The target was the molecular chaperone DnaK from Pelagibaculum spongiae.

Target sequence: MLGIRYKKLRWWLQIMASNQLIQDTLDSLREQLQAELVQGNDSAAAVELDQNKVGRLSRMDAMQQQAMQQARLRSIQKRLSDIHRAEEALQHDEYGLCEECGEAISKQRMQVRPESVLCIGCAEKMEH

Starting nanobody, numbered sequentially along the chain: QVQLVESGGGLVQAGDSLTLSCAASGRTSSLATMGWFRQHPGKEREFVASILVNTGKTYYADSVKGRFTISRDDVKNMVYLQMNSLKPEDTAVYYCAAPDQLPVFLEEEFFQYWGQGTQVTVSS

In silico complex, binder last:
Amino acid sequence: MLGIRYKKLRWWLQIMASNQLIQDTLDSLREQLQAELVQGNDSAAAVELDQNKVGRLSRMDAMQQQAMQQARLRSIQKRLSDIHRAEEALQHDEYGLCEECGEAISKQRMQVRPESVLCIGCAEKMEH
Amino acid sequence: QVQLVESGGGLVQAGDSLTLSCAASGRTSSLATMGWFRQHPGKEREFVASILVNTGKTYYADSVKGRFTISRDDVKNMVYLQMNSLKPEDTAVYYCAAPDQLPVFLEEEFFQYWGQGTQVTVSS
């Protein structure tokens, strides 16, 4: 019992000591994603114009490309929303804890997706 | 795809200053962070300092705060470690390193690109 509590406390202390690095990383990621969002909106508009100029078979290819572009834009927008949630968690000393189950999110997951607010188990459950 | 090369190591006396350099080449435009680790004899590599490329913000291990300064030349893709007030305890092989993504943790396992290392020896 005490050993488990100590491991959680030590993990939290490590996270708290890194608050400035984490905030700076989230800021950099937000800036990157915002630039990608602006670029993506321009590309989506260009695909729509091409669709209006082409025949039926070429229109199907253009619609597939537009769908892929829209999915990418939705992914970017979701990541931007998650950054805001991660920042709220950081301000309340809850960064790195799953919003659903309260368990620590793995270091590997946080390193790949600093904006993560759900552990992989809860994230998979939410997708279904 | 990124190569890192350190230089500037050597033998110095306690209290001296020394500047290490790291030259980055290859796909350097994708590097978000560059930093320094060191390895004492018989020990694992430990974090020393890092700098975020886009903001210039710096981070230091407690053991070097106030004595070491990391800086970057954006045009040359060079990173420097100015080491002042050197102690025998600073004797180590110093490595330039970079992650392939934005860092959350400053631990060796999350850095993918490494230089060959440069020896710094501080004698009393």

All structures and binding effects were computed, not measured.

## Design 1: V104M, F105N

In the binder's CDR3, Val104 lay against target Pro114 and made a backbone hydrogen bond to target Gln111, while Phe105 rested on target Ile15, Lys107 and Met110. The prediction flagged a possible affinity loss, and the starting sequence remained the running best. No reliable pose emerged. A longer side chain at 104 or a polar one at 105 may have disturbed the packing.

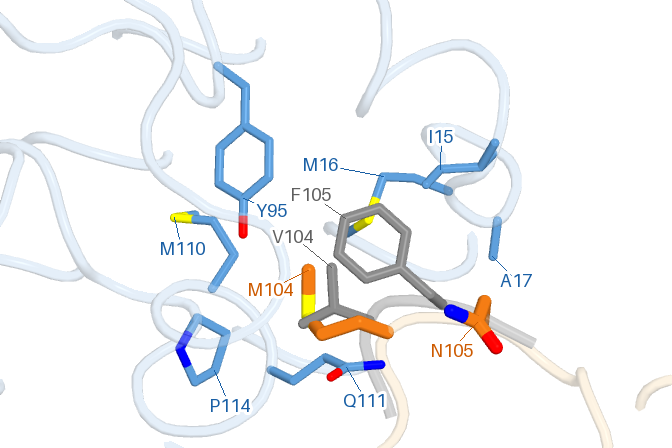
V104M and F105N near target Ile15, Met110, Gln111 and Pro114, with old side chains gray, new ones orange and target residues blue. Throughout, dashed lines are the polar contacts of just the one model drawn; the discussion ignores those that don't recur across predictions.

## Design 2: N54S, P103A

The binder's Asn54 (CDR2) hydrogen-bonded to target Ser28, and the backbone of Pro103 (CDR3) to target Thr25. According to the prediction, these replacements left binding about the same, and neither was kept. Serine preserved the bond to Ser28, suggesting that a small polar group sufficed. Alanine only grazed target Leu21, Thr25 and Gln111.

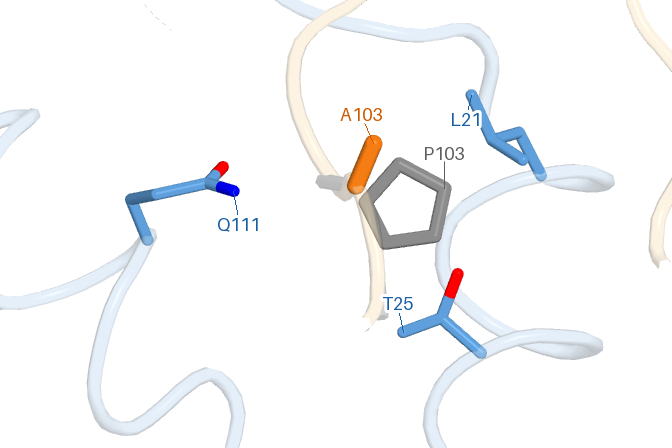
P103A with target Leu21, Thr25 and Gln111.

## Design 3: N54S, Y59S, E107D

Alongside the same Asn54 replacement, this design changed the binder's Tyr59 (CDR2), which touched target Gln20 and Leu21 and hydrogen-bonded to Asp24. It also shortened the binder's Glu107 (CDR3), which had a hydrogen bond to target Gln14 and a salt bridge to target Lys107. Versus the running best, the variant was probably the weaker binder, and was dropped. Its pose was uncertain. Since N54S had been tolerated in design 2, the missing ring or the acid's shorter reach seemed likelier causes.

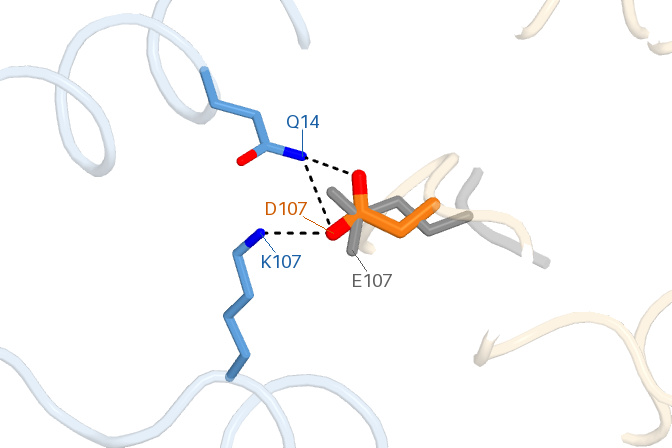
E107D with target Gln14 and Lys107.

## Design 4: D100P

The binder's Asp100, in CDR3, had no lasting contact with the target. Its replacement was flagged as a possible affinity gain and became the running best. Proline made no lasting contact either, and the binder's Leu102 lost touch with target Thr25, so contacts did not explain the gain. Proline restricts the backbone and may have steadied the loop.

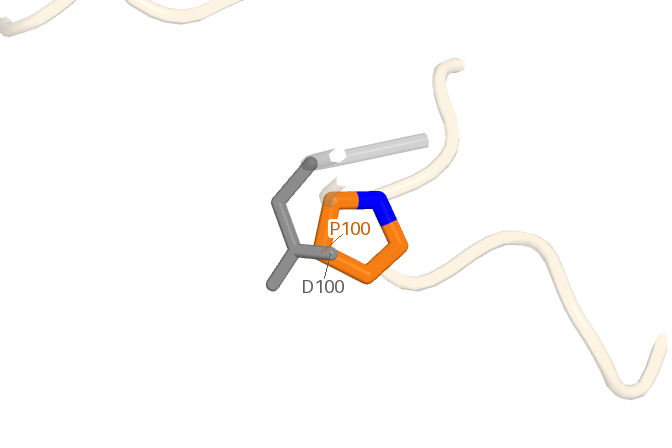
D100P, with no target residue close enough to be drawn.

## Design 5: F110V

The binder's Phe110, in CDR3, leaned on target Lys107 and Gln111. Valine was predicted to make the binder worse at holding the target and was not kept. It reached only Gln111, and the binder's Phe105 lost its backbone bond to that residue. The binder's Leu102 regained target Thr25 and its Glu109 paired with target Lys107, but these apparently did not offset the loss of the ring.

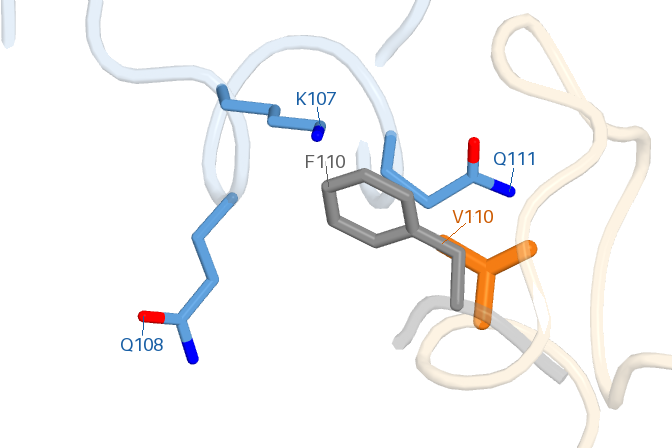
F110V with target Lys107, Gln108 and Gln111.

## Design 6: T55Y, Y59S, L106I

The binder's Thr55 (CDR2) brushed target Ser28, Tyr59 contacted target Leu21 and Asp24, and Leu106 (CDR3) also met Leu21. The variant was predicted to bind far more weakly than the running best and was discarded. It had no dependable pose. Two replacements altered side chains around Leu21, perhaps uncovering that hydrophobic patch, though added bulk at 55 could also have mattered.

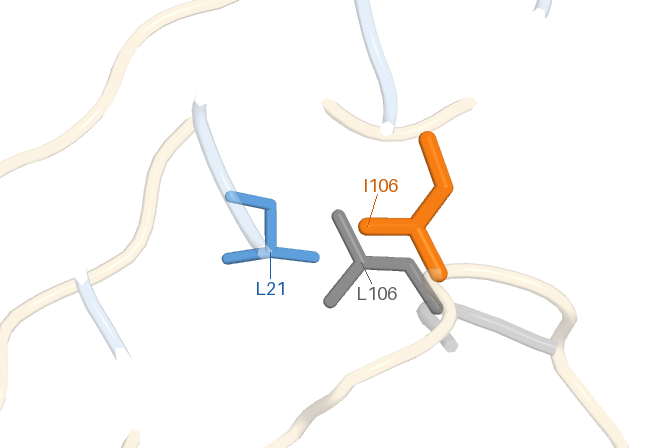
L106I with target Leu21.

## Design 7: V104T, L106P

The binder's Val104 sat against target Ile22 and Pro114, its backbone bonded to Gln111, while the binder's Leu106 covered target Leu21. The prediction flagged a possible large affinity loss, so the running best stood. The binder could not be placed with confidence. Threonine may have brought a hydroxyl into nonpolar surroundings, or proline may have bent the loop away.

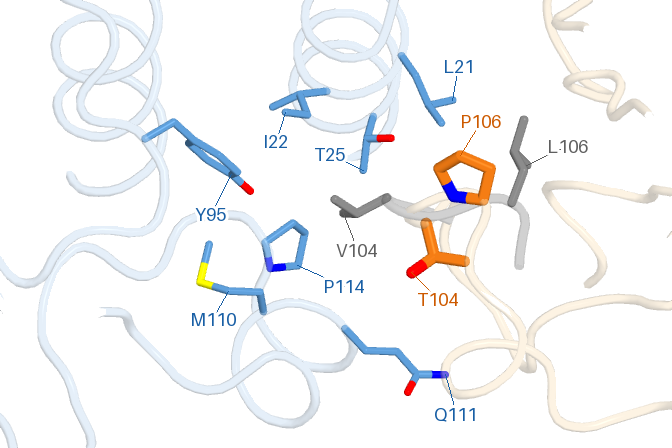
V104T and L106P with target Leu21, Ile22, Gln111 and Pro114.

## Design 8: F105M

The binder's Phe105 contacted target Lys107 and Met110 and made a backbone bond to Gln111. According to the prediction, methionine weakened the hold on the target, and phenylalanine stayed. Methionine only skimmed target Leu21 and Lys107, although the binder's Leu102 regained target Thr25. This single replacement suggested that the site preferred a broad, rigid ring to a flexible hydrophobic chain.

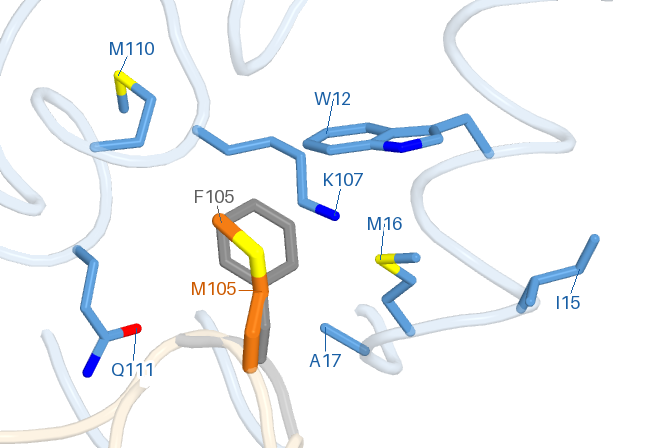
F105M with target Ile15, Lys107, Met110 and Gln111.

## Design 9: L52F, P103G

The binder's Leu52, in CDR2, touched target Asp24, and its Pro103 had the backbone bond to target Thr25. Versus the running best, this variant was probably the stronger binder, and it took over. Phe52 spread across target Leu21, Asp24, Thr25 and Ser28, and the binder's Asn54 and Thr55 settled against Ser28. Gly103 lost the Thr25 bond, and the binder's Val104 left target Pro114. Wider coverage of the helix by the ring was a plausible cause, though it was not tested alone.

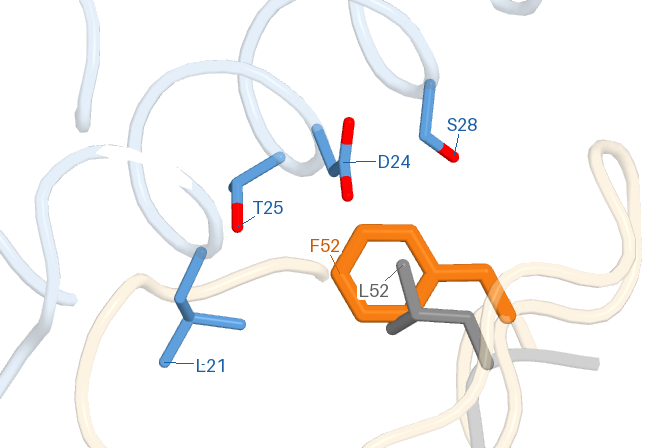
L52F with target Leu21, Asp24, Thr25 and Ser28.

## Design 10: S30I, A32Q, G103P

The binder's Ser30 and Ala32, in CDR1, had no persistent target contacts, and Gly103 lightly touched target Thr25 and Gln111. These replacements were flagged as a possible affinity gain, and all were carried forward. The binder's new Gln32 hydrogen-bonded to the target's Gln32, while Ile30 found no partner. The restored Pro103 recovered its bond to target Thr25 and Val104 returned to target Pro114, though the recent contacts of Asn54 and Thr55 with target Ser28 faded. Either added hydrogen bond could have helped.

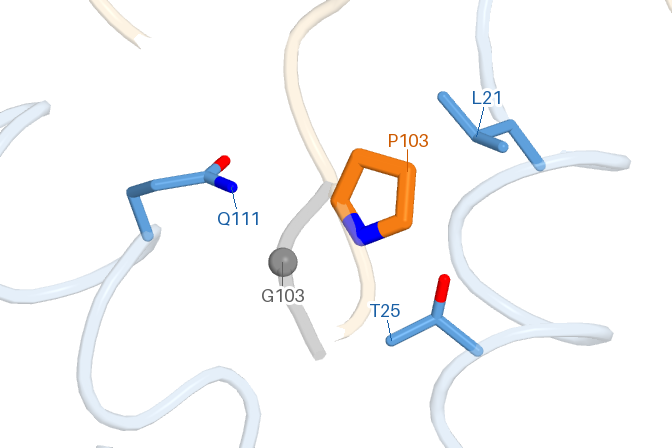
G103P with target Leu21, Thr25 and Gln111.

## Design 11: F105S, E107Y

The binder's Phe105 met target Lys107 and bonded through its backbone to Gln111, while the binder's Glu107 formed a salt bridge with the same lysine. The variant was predicted to be far worse at holding the target and was set aside. Ser105 hydrogen-bonded to the backbone of target Ile15, and Tyr107 leaned on that residue. CDR2 gained contacts with target Ser28, but the bond between the two Gln32 residues disappeared. Removing both a ring and a charge from beside target Lys107 probably cost more than the new contacts returned.

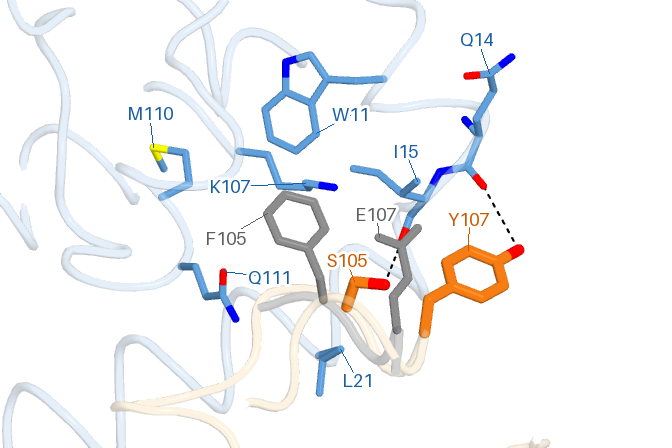
F105S and E107Y with target Ile15, Lys107, Met110 and Gln111.

## Design 12: Q101T, P103L, F110L

In the binder's CDR3, Gln101 hydrogen-bonded to the backbone of target Gln111, Pro103 bonded to target Thr25, and Phe110 lay against target Lys107 and Gln111. This variant was expected to bind far more weakly than the running best, which was retained. No trustworthy pose was found. Position 103 had accepted alanine and glycine, so leucine may have been too bulky, but the other replacements could equally have contributed.

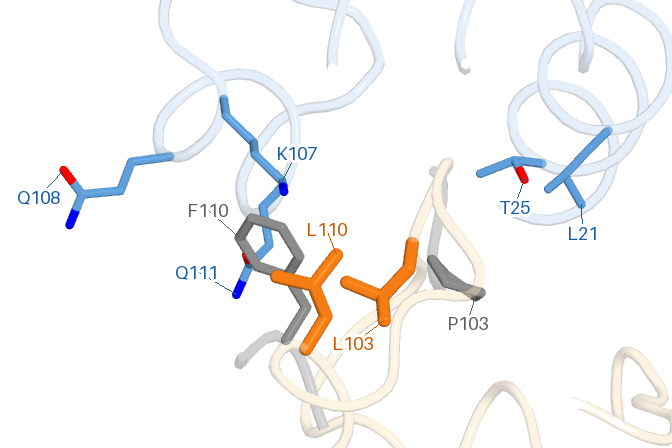
P103L and F110L with target Leu21, Thr25, Lys107 and Gln111.

## Design 13: P99S, Q101R, E108A

Of these binder CDR3 residues, Pro99 and Glu108 made no regular target contact, while Gln101 bonded to the backbone of target Gln111. The prediction flagged a possible affinity gain, and the design became the running best. Arg101 only brushed target Gln111 and Val112, and Ser99 and Ala108 stayed clear. The binder's Val104 lost target Thr25, and its Phe110 lost target Lys107 and Gln111. The contacts therefore offered no explanation, though loop shape or the more positive charge might have played a part.

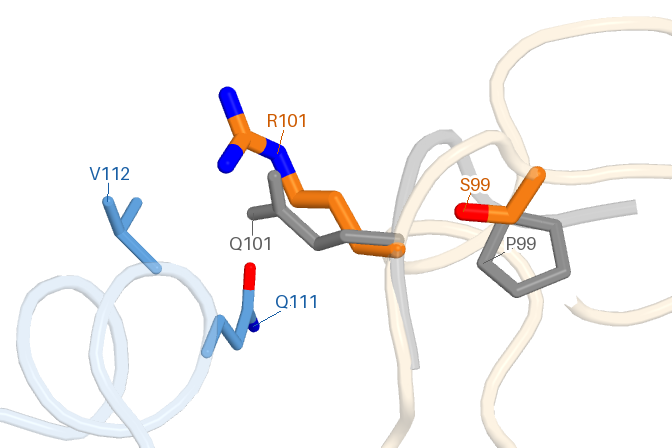
Q101R and P99S with target Gln111 and Val112.

## Design 14: V53T, T55S, Q112D

The binder's Val53 (CDR2) and Gln112 (CDR3) made no sustained target contact, and its Thr55 grazed target Ser28. According to the prediction, the replacements made the binder no better or worse at holding the target, and none was kept. Ser55 still grazed Ser28 and the others remained unengaged, suggesting that these peripheral positions tolerated modest changes.

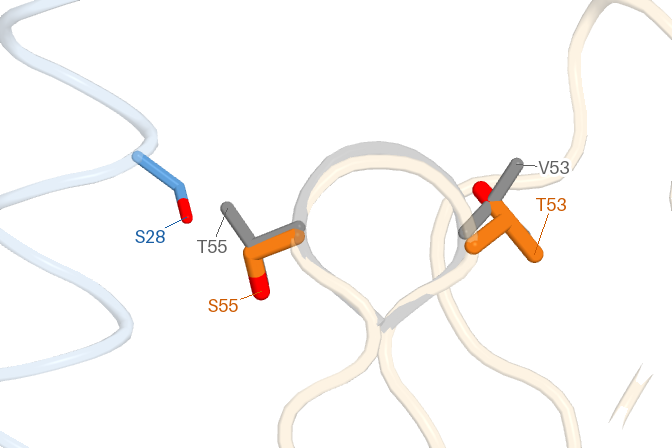
T55S and V53T with target Ser28.

## Design 15: F52L, L102I, V104Y

The binder's Phe52 covered target Leu21, Asp24 and Thr25. In CDR3, Leu102 lay along target Thr25, Ser28 and Leu29, and Val104 nestled among target Ile22, Met110, Gln111 and Pro114. Versus the running best, this variant was probably a much weaker binder, and was dropped. Its placement was unreliable. Tyrosine may have overfilled valine's niche, although the lost ring at 52 and altered branching at 102 were also candidates.

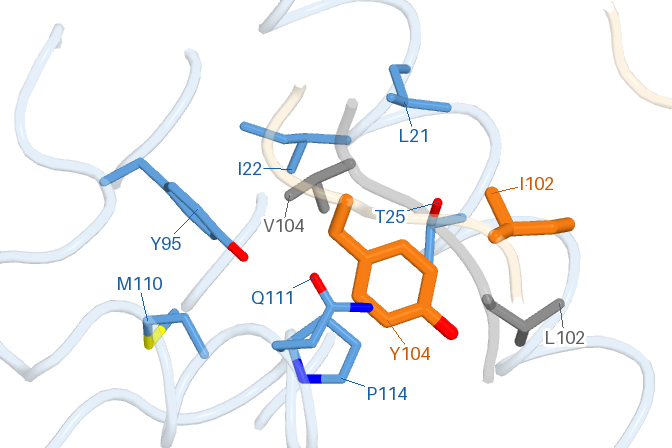
V104Y and L102I with target Leu21, Ile22, Thr25, Met110, Gln111 and Pro114.

## The final design

Design 13 was the overall best, carrying S30I, A32Q, L52F, P99S, D100P, Q101R and E108A. It was predicted to bind far better than the starting nanobody, with moderate confidence in the modelled interface.

Final sequence: QVQLVESGGGLVQAGDSLTLSCAASGRTSILQTMGWFRQHPGKEREFVASIFVNTGKTYYADSVKGRFTISRDDVKNMVYLQMNSLKPEDTAVYYCAASPRLPVFLEAEFFQYWGQGTQVTVSS

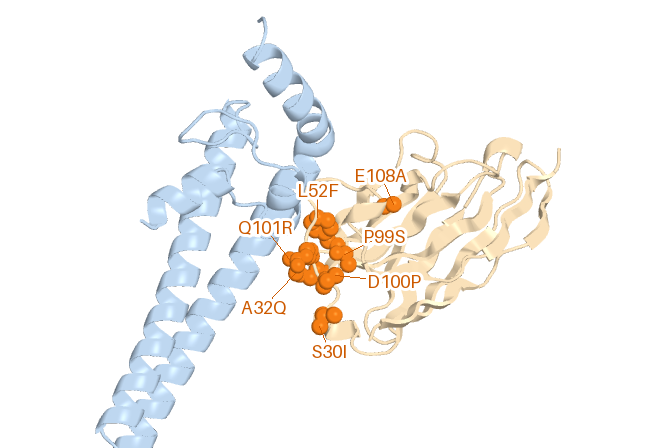
The whole final complex, with the target pale blue, the binder pale orange and side chains that differ from the start as orange spheres.

## What this target wanted

Along the target helix from Leu21 to Gln32, the predictions favored aromatic rings at binder positions 52 and 59, with the binder's Lys57 pairing with target Asp24. The binder's Leu102 and Leu106 added hydrophobic cover, while its Pro103 backbone and Gln32 side chain supplied hydrogen bonds.

Around target Lys107 to Pro114, they favored a compact nonpolar side chain at binder position 104, phenylalanine at 105, and glutamates at 107 and 109 to meet the target's lysine. Proline at binder position 100 helped without touching the target.

The predictions argued against trading the binder's Phe105 for methionine or its Phe110 for valine. Designs that replaced its Tyr59, Val104, Leu106 or Glu107, or put leucine at 103, also fared worse, although those replacements always came with others and their individual costs remained unknown.